Seventeen Steps on an Arginine-Rich Surface: A Minibinder Case StudyThe target is the dinitrogenase iron-molybdenum cofactor biosynthesis domain-containing protein from Alicyclobacillus sp. SO9, and the binder is a minibinder of 67 residues folded as three helices. The surface it covers is strongly basic. Its center is a short run of target residues, K45 to R51, in which three arginines (R48, R50 and R51) surround small or greasy neighbors such as V47 and G49. A second patch, around C74 and H76, lies at the edge.

Target sequence: MQHMKIAAVIGTDNTTIRPLVEGPVIRIRDTETGEQTELENPGVKAVRGRRIAVVQEMLKHNVDVVIAPPTTFCSHSYQVARQKGIRFWNLESGTKWDDAWKADIPDASAFDTEIAPERLASHHHHH

Starting binder sequence: NELLFFLIEIEEKRLLRYLDQGDPYRAERAFERIQRLMARVDSPEAEEWPDDARAVRRRIDAAKRAQ

Backbone model:
């Protein structure tokens, strides 16, 4: 089994995977040990750079992969995460944490290095 | 931009402290100072600020209602 730490932001319902700044909790699971860790999400309290604060907290805890349903990242936060070597598990909107782990987890080499532009959050453009 | 971000960080700490202390009116004044400083910033961080600022406004307004 590949040793990885996979993280997601969890919504107020304690189960649904949400965009980086739309949940109070970061949940991390170690694929080798099965250990889960929960962190307070710094993105909900930050004044500015909210999504960057989430990415930095995940990196601080050695996160390798982030579960990224559509709109989880904006362009800037995605580029920062990608530049820092984070890989993406591109699942669908509304995916629940427990259900993600019932799916076949790709090999480490199969996690995406990129997020398709149409899956990124838009700030002000409709084109 | 170094001096602008230094000043912004001071006001961010004040804003958060005022919200924690239940003083949304002082928090709002700190927020307004951040808005003026951010208007002078020329960097990628300034592009995301409007989205972050809306979230801060919502927190301040909620705190005013909770009095």
């Amino acid at each position: 089994m590949q040793h990885m730490k996979i993280a997601a932001v969890i919504g107020t319902d304690n189960t649904t995977i949400r965009p980086l700044v739309e949940g109070p909790v970061i949940r991390i699971r170690d694929t080798e040990t099965g250990e889960q860790t929960e962190l307070e999400n710094p993105g909900v309290k930050a004044v500015r750079g909210r999504r960057i604060a989430v990415v930095q907290e995940m990196l601080k805890h050695n996160v390798d992969v982030v579960i990224a349903p559509p709109t989880t990242f904006c362009s800037h936060s995605y580029q920062v995460a990608r530049q820092k070597g984070i890989r993406f598990w591109n699942l669908e909107s509304g995916t629940k944490w427990d259900d993600a782990w019932k799916a076949d987890i790709p090999d480490a080499s199969a996690f995406d290095t990129e997020i398709a532009p149409e899956r990124l959050a838009s700030h002000h453009h409709h084109h | 931009n170094e001096l602008l971000f230094f000043l912004i960080e001071i006001e961010e700490k004040r804003l958060l402290r005022y919200l924690d202390q239940g003083d949304p009116y002082r928090a709002e004044r700190a927020f307004e100072r951040i808005q003026r400083l951010m208007a002078r910033v020329d960097s990628p961080e300034a592009e995301e600020w409007p989205d972050d600022a809306r979230a801060v406004r919502r927190r301040i307004d909620a705190a005013k209602r909770a009095q």

Every structure and every outcome described here was computed from a modelled interface, and none was measured in a laboratory.

In the starting model, helix 1 of the binder lay over target V47 and R48. F5 and I8 packed against R48, L16 packed against V47, E9 formed a salt bridge with R48, and E12 did the same while also packing on V47. Helix 3 covered the rest. W49 sat on V47 and R48, V56 on V47, and E48 on C74 and H76. D51 paired with R50 and R51, D52 with R50, and R59 reached the backbone of K45. Each step below changed two binder residues of the current best design, called the template.

Step 1 combined M38K, on helix 2, with A55K, on helix 3. M38 had only grazed target R48, and A55 had only grazed R50. The pair was far inferior to the template by the score, and the model gave no reliable placement for either lysine, so their new contacts are unknown. A likely reason is charge: both substitutions brought a positive side chain toward a target arginine. The template stayed as it was.

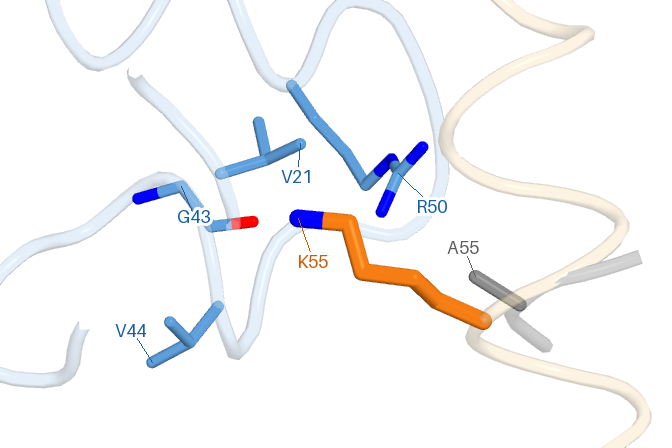
A55K on the binder, laid onto the template's pose, with the old side chain in gray, the new one in orange and target residues V21, G43, V44 and R50 in blue. Each close-up shows one of several predicted models, with close polar atoms joined by dashes; a bond that most other predictions lack is treated as absent in the text.

Step 2 joined E48D and D52T, both on helix 3. E48 had packed on target C74 and H76. D52 had done more: it packed on R48 and R50, hydrogen-bonded to the backbone of G49 and formed a salt bridge with R50. Computed binding went down by a wide margin, and no trustworthy interface was modelled. Threonine has no charge with which to answer R50, which probably hurt, although the shorter acid at position 48 may have contributed. Neither substitution was kept.

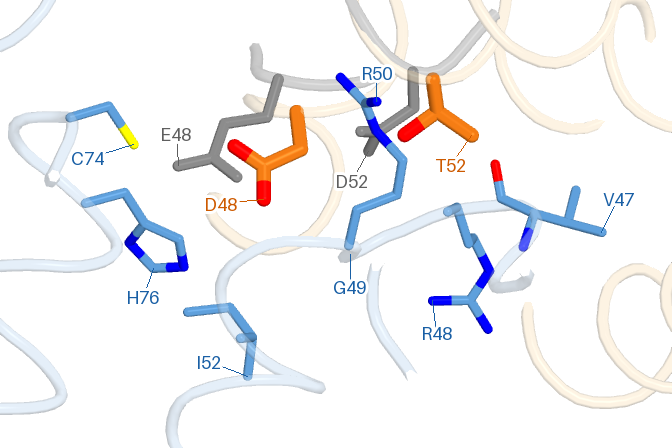
E48D and D52T on the binder, laid onto the template's pose, with target residues V47, R48, G49, R50, I52, C74 and H76.

Step 3 placed two phenylalanines on helix 1, I8F and E12F. I8 had packed on target R48, while E12 had packed on V47 and R48 and held a salt bridge with R48. The variant was predicted to bind much more weakly than the template, and its pose could not be modelled with confidence. Phenylalanine can pack, but it cannot replace the negative charge that E12 offered R48, and that is the likelier part of the loss. The template was unchanged.

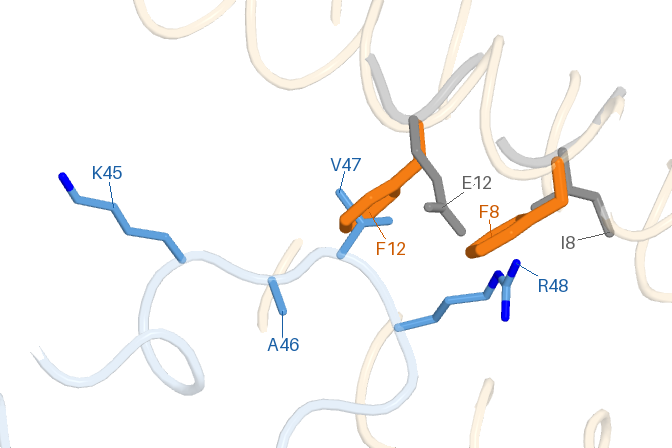
I8F and E12F on the binder, laid onto the template's pose, with target residues K45, A46, V47 and R48.

Step 4 paired E12F with E48Y. The first again replaced the glutamate that bridged to target R48, and the second replaced the one resting on C74 and H76. By the score this design was far inferior, again without a dependable pose. Together the substitutions removed two negative charges from a binder facing a basic surface, which may explain the drop, though the result does not say which mattered more. Both were set aside.

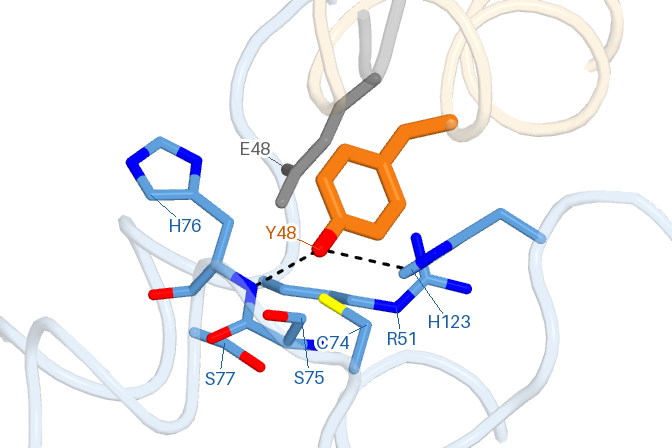
E48Y on the binder, with target residues R51, C74, S75, H76, S77 and H123.

Step 5 tried M38F on helix 2 and D52Y on helix 3. M38 made only slight contact with target R48, whereas D52 held R50 by a salt bridge, packed on R48 and R50, and hydrogen-bonded to the backbone of G49. Predicted binding was much weaker, and the new contacts could not be read from the model. Tyrosine is bulkier than aspartate and carries no negative charge, so the loss of the pairing with R50 is a reasonable suspect. The template went forward unaltered.

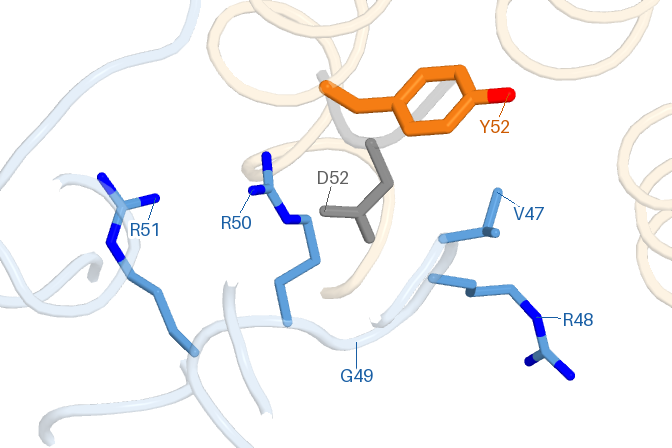
D52Y on the binder, with target residues V47, R48, G49, R50 and R51.

Step 6 set A55K beside R59H, both on helix 3. A55 lay at the margin of target R50, and R59 packed on K45 and hydrogen-bonded to its backbone. Computed binding fell sharply, with no reliable interface to examine. As in step 1, a lysine near R50 would be expected to meet like charge, while the shorter histidine may not serve as well as arginine at K45. The two effects cannot be separated here, and neither change was carried on.

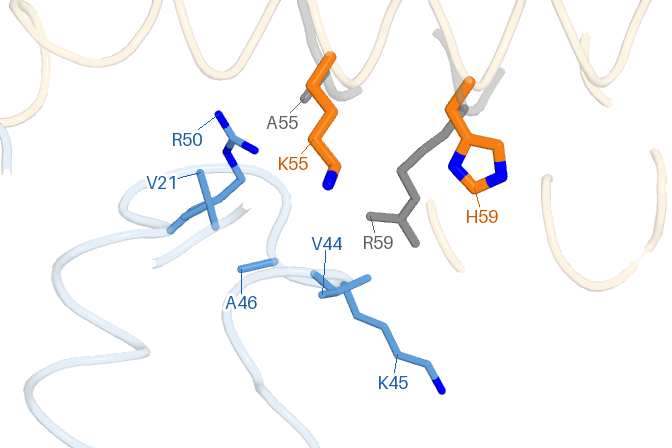
A55K and R59H on the binder, with target residues V21, V44, K45, A46 and R50.

Step 7 brought together I8W on helix 1 and D51L on helix 3. I8 had packed on target R48, and D51 had formed salt bridges with R50 and R51. The result was far inferior to the template by the score, and neither new side chain could be placed with confidence. Leucine is uncharged and cannot pair with the two arginines, which is a plausible cause, although the much larger tryptophan changed at the same time. The earlier design remained the template.

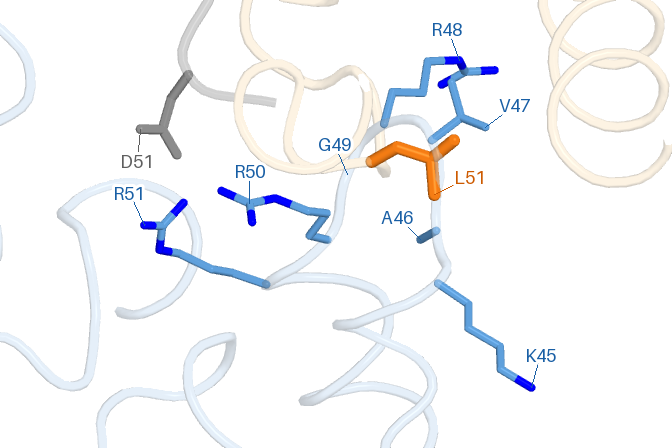
D51L on the binder, laid onto the template's pose, with target residues K45, A46, V47, R48, G49, R50 and R51.

Step 8 coupled I34T, on helix 2, with D52E, on helix 3. I34 had scarcely met target V47, and D52 made the contacts with R48, G49 and R50 already described. This design was predicted to bind more weakly, a clear loss but a smaller one than in the steps before it, and this time the interface could be read. T34 had no lasting contact. E52 still packed on R48 and R50 and hydrogen-bonded to the backbone of G49 and now R50, but its salt bridge with R50 was gone. Elsewhere, binder E47 gained a hydrogen bond to the backbone of H76 and packed on H123, and E48 packed on R51. Against that, E48 lost H76, E9 lost its salt bridge with R48, and D51 lost its bridge with R50. Glutamate keeps the charge of aspartate but is longer, and the lost salt bridges suggest that the extra length suited this spot less well. Both substitutions were dropped.

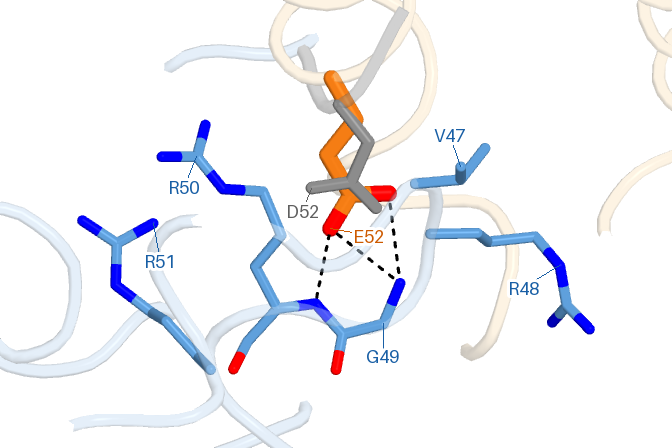
D52E on the binder, with target residues V47, R48, G49, R50 and R51.

Step 9 introduced D52G and R59Q on helix 3. It touched the residue paired with target R50 and the one packed on K45 and bonded to its backbone. Computed binding went down steeply, and no confident arrangement emerged. Glycine has no side chain with which to reach R50 or the backbone of G49, so a loss there is expected; glutamine at position 59 may have added to it. The template was retained.

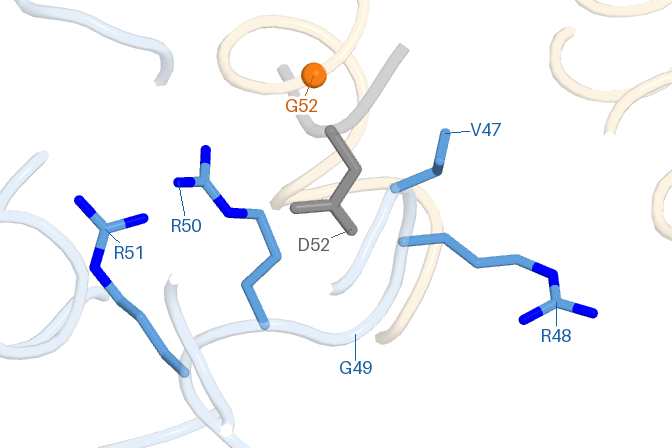
D52G on the binder, with target residues V47, R48, G49, R50 and R51.

Step 10 combined E45P, in the loop before helix 3, with W49Y, near the start of that helix. E45 had no steady contact with the target, and W49 had packed on V47 and R48. The variant was superior by the score, so both substitutions entered the template. P45 still made no steady contact, and Y49 packed on R48 alone. Binder E48 gained a hydrogen bond to target H76, while I8 no longer packed on R48 and E9 lost its salt bridge there. The contacts explain the gain only in part. The new bond at H76 may have helped, but the two changes were never tested apart.

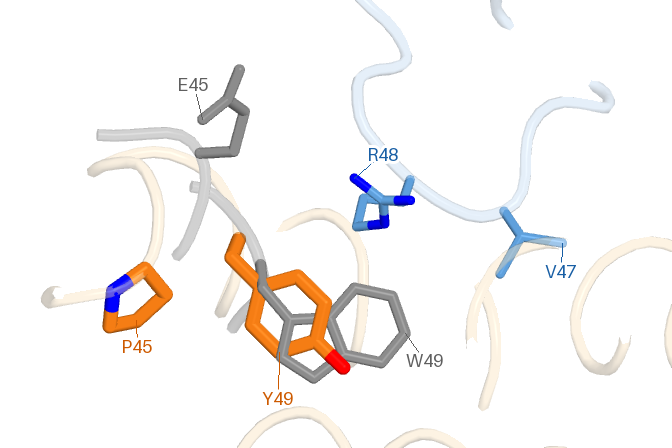
E45P and W49Y on the binder, with target residues V47 and R48.

Step 11 altered helix 1 of this new template with F5Y and L16M. F5 packed on target R48 and L16 on V47. The design was predicted to bind more tightly, and both substitutions were carried forward beside P45 and Y49. Y5 still packed on R48 and M16 still packed on V47. Binder R59 added a hydrogen bond to the backbone of A46, while M38 lost its packing on R48. Both replacements were conservative: tyrosine keeps an aromatic ring against the arginine, and methionine keeps a greasy side chain against the valine. That accounts for the preserved contacts better than for the improvement itself.

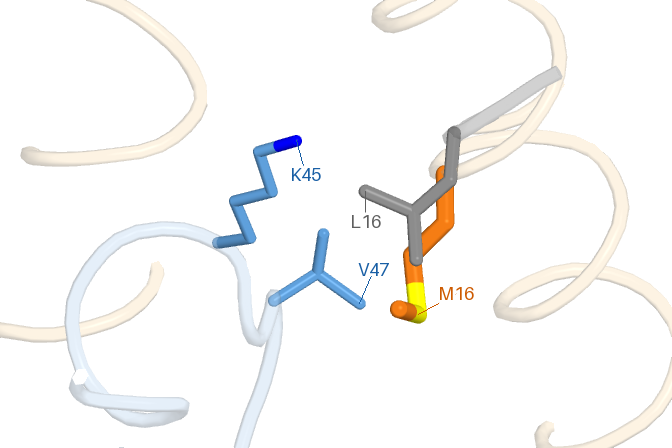
L16M on the binder, with target residues K45 and V47.

Step 12 tested E47N, in the loop before helix 3, with R54Q, on the helix. In the current template E47 hydrogen-bonded to target H124, and R54 lay only at the fringe of H123 and H125. The outcome was far inferior by the score, and the new side chains had no trustworthy placement. Asparagine is shorter than glutamate and uncharged, so it may have lost the link to H124. The part played by position 54 is unclear. Neither change was adopted.

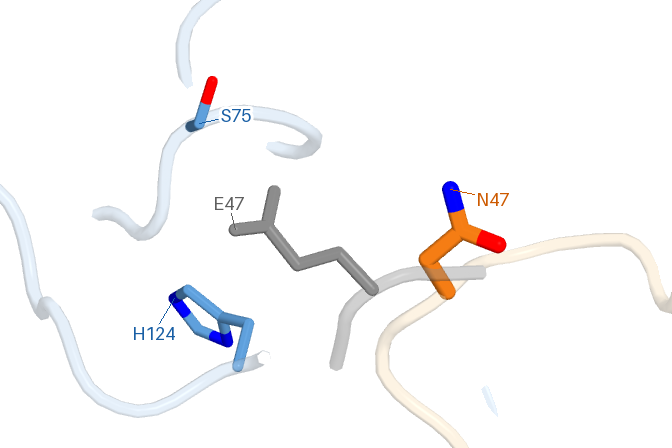
E47N on the binder, with target residues S75 and H124.

Step 13 matched E47D with D52S. E47 was bonded to target H124, and D52 now formed salt bridges with both R50 and R51 while keeping its packing on R48 and R50 and its hydrogen bond to the backbone of G49. Predicted binding weakened greatly, with no dependable pose. Serine is polar but uncharged, so it could not maintain the salt bridges, and this is the simplest reading. Aspartate at position 47 kept its charge but was shorter, and its share of the loss is unknown. The template did not change.

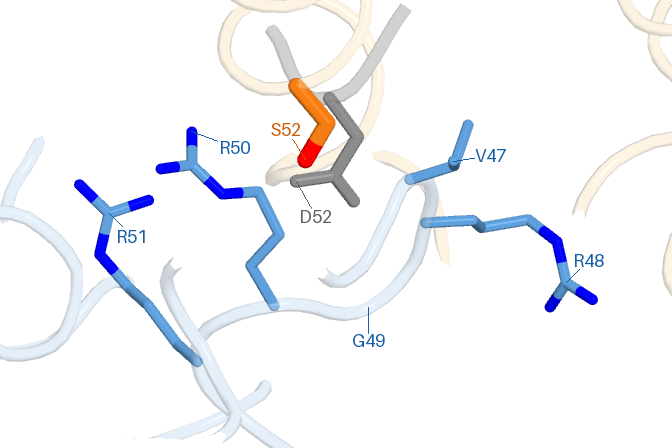
D52S on the binder, with target residues V47, R48, G49, R50 and R51.

Step 14 put E9M on helix 1 together with E48S on helix 3. E9 now only skimmed target R48, while E48 hydrogen-bonded to H76 and packed on H76 and H123. Computed binding dropped by a large amount, and the interface could not be modelled reliably. Serine is much smaller than glutamate and has no charge, so it probably offered less to the two histidines. The methionine cannot be excluded as a contributor. Both substitutions were left out.

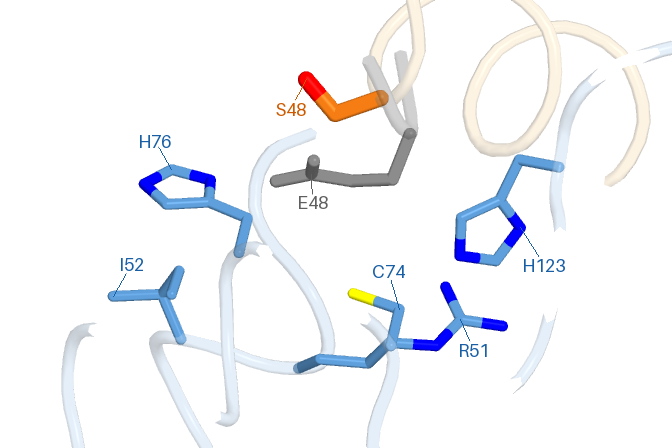
E48S on the binder, laid onto the template's pose, with target residues R51, I52, C74, H76 and H123.

Step 15 joined Y5W, on helix 1, and R54H, on helix 3. Y5 packed on target R48, and R54 barely met H123 and H125. The design was predicted to bind far more weakly, and its contacts could not be established. Tryptophan is aromatic like tyrosine but larger, so size may be at issue. The known contacts do not really account for so large a fall, and the template was left alone.

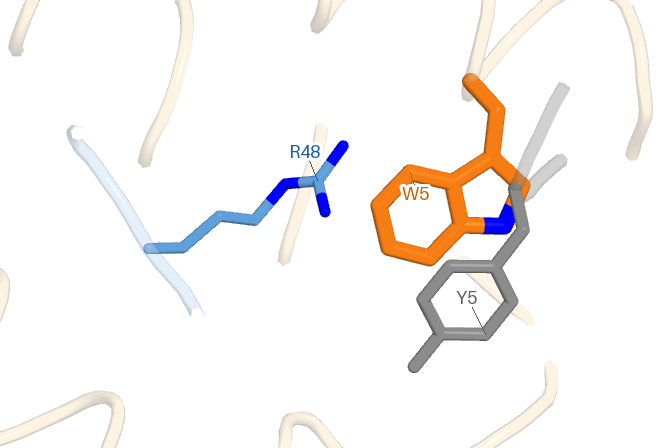
Y5W on the binder, with target residue R48.

Step 16 changed helix 1 twice, with Y5D and E12Q. Y5 packed on target R48, and E12 packed on V47 and R48 and bridged to R48. By the score the variant was far inferior, without a confident pose. Glutamine is close to glutamate in size but has no charge, so losing the salt bridge is a sensible explanation. The swap of an aromatic ring for a small acid at position 5 may have done harm as well. Neither was retained.

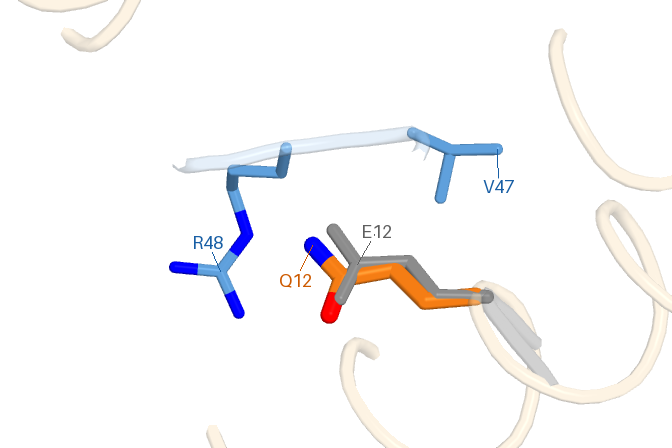
E12Q on the binder, laid onto the template's pose, with target residues V47 and R48.

Step 17 altered the loop before helix 3 with A46V and E47A. A46 had little contact with target H76, and E47 held its hydrogen bond to H124. Computed binding again went down by a wide margin, and no reliable interface was found. Alanine has no polar group in its side chain, so it could not have kept the bond to H124. Whether valine mattered is unresolved, and the template stood.

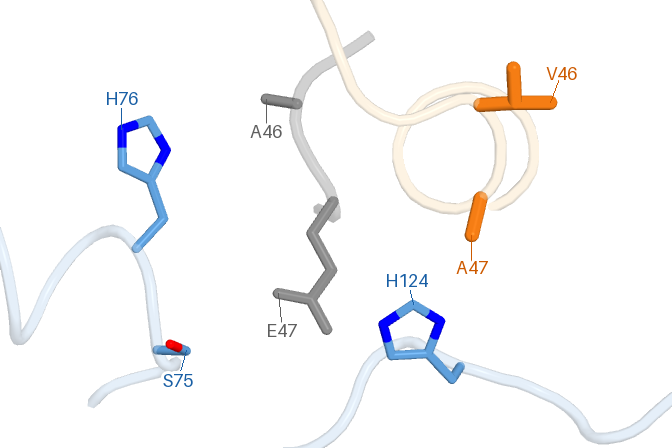
A46V and E47A on the binder, laid onto the template's pose, with target residues S75, H76 and H124.

The best design was therefore the one reached at step 11, which carries F5Y, L16M, E45P and W49Y. It was predicted to bind far more tightly than the starting design, and its modelled interface was a confident one.

Best binder sequence: NELLYFLIEIEEKRLMRYLDQGDPYRAERAFERIQRLMARVDSPPAEEYPDDARAVRRRIDAAKRAQ

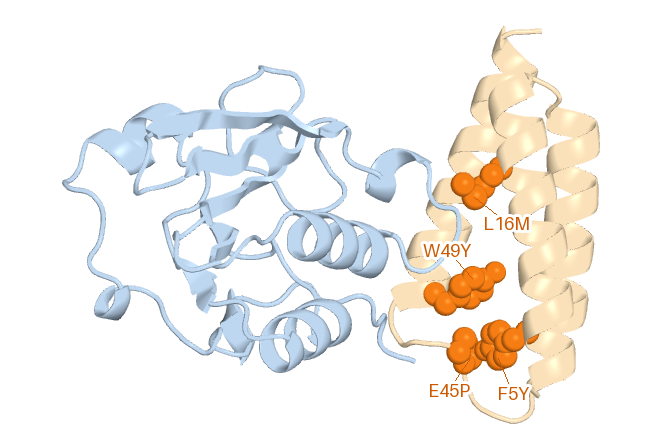
The whole complex of the best design, with the target in pale blue, the binder in pale orange and the side chains that differ from the start as orange spheres.

Above all, the predictions favor a binder that answers this target's arginines with well-placed negative charge. Position 52 is the clearest case. Threonine, tyrosine, glycine, serine and even glutamate all did worse than aspartate there, each alongside a second substitution, and the glutamate variant lost least. Aspartate at 51, facing R50 and R51, and glutamate at 12, facing R48, follow the same logic. Position 51 was tested only once, and phenylalanine and glutamine both failed at 12.

Around that charged core, the predictions favor tyrosine at 5 and 49 against R48, and a greasy side chain at 16 and 56 against V47. Tryptophan and aspartate were poor partners at 5, and position 56 was never varied. Glutamate is favored at 48, near H76 and H123, and at 47, near H124, where the shorter or uncharged replacements all lost. The histidines at 123 to 125 belong to a run at the end of the target chain that resembles a purification tag, so contacts there deserve caution. Arginine at 59 is favored for its hold on the backbone of K45 and A46.

The thing to avoid is added positive charge near R48 and R50, as with lysine at 38 or 55, along with the removal of an acid that pairs with an arginine. Because every step changed two residues, these lessons describe patterns across pairs, not proven effects of single side chains.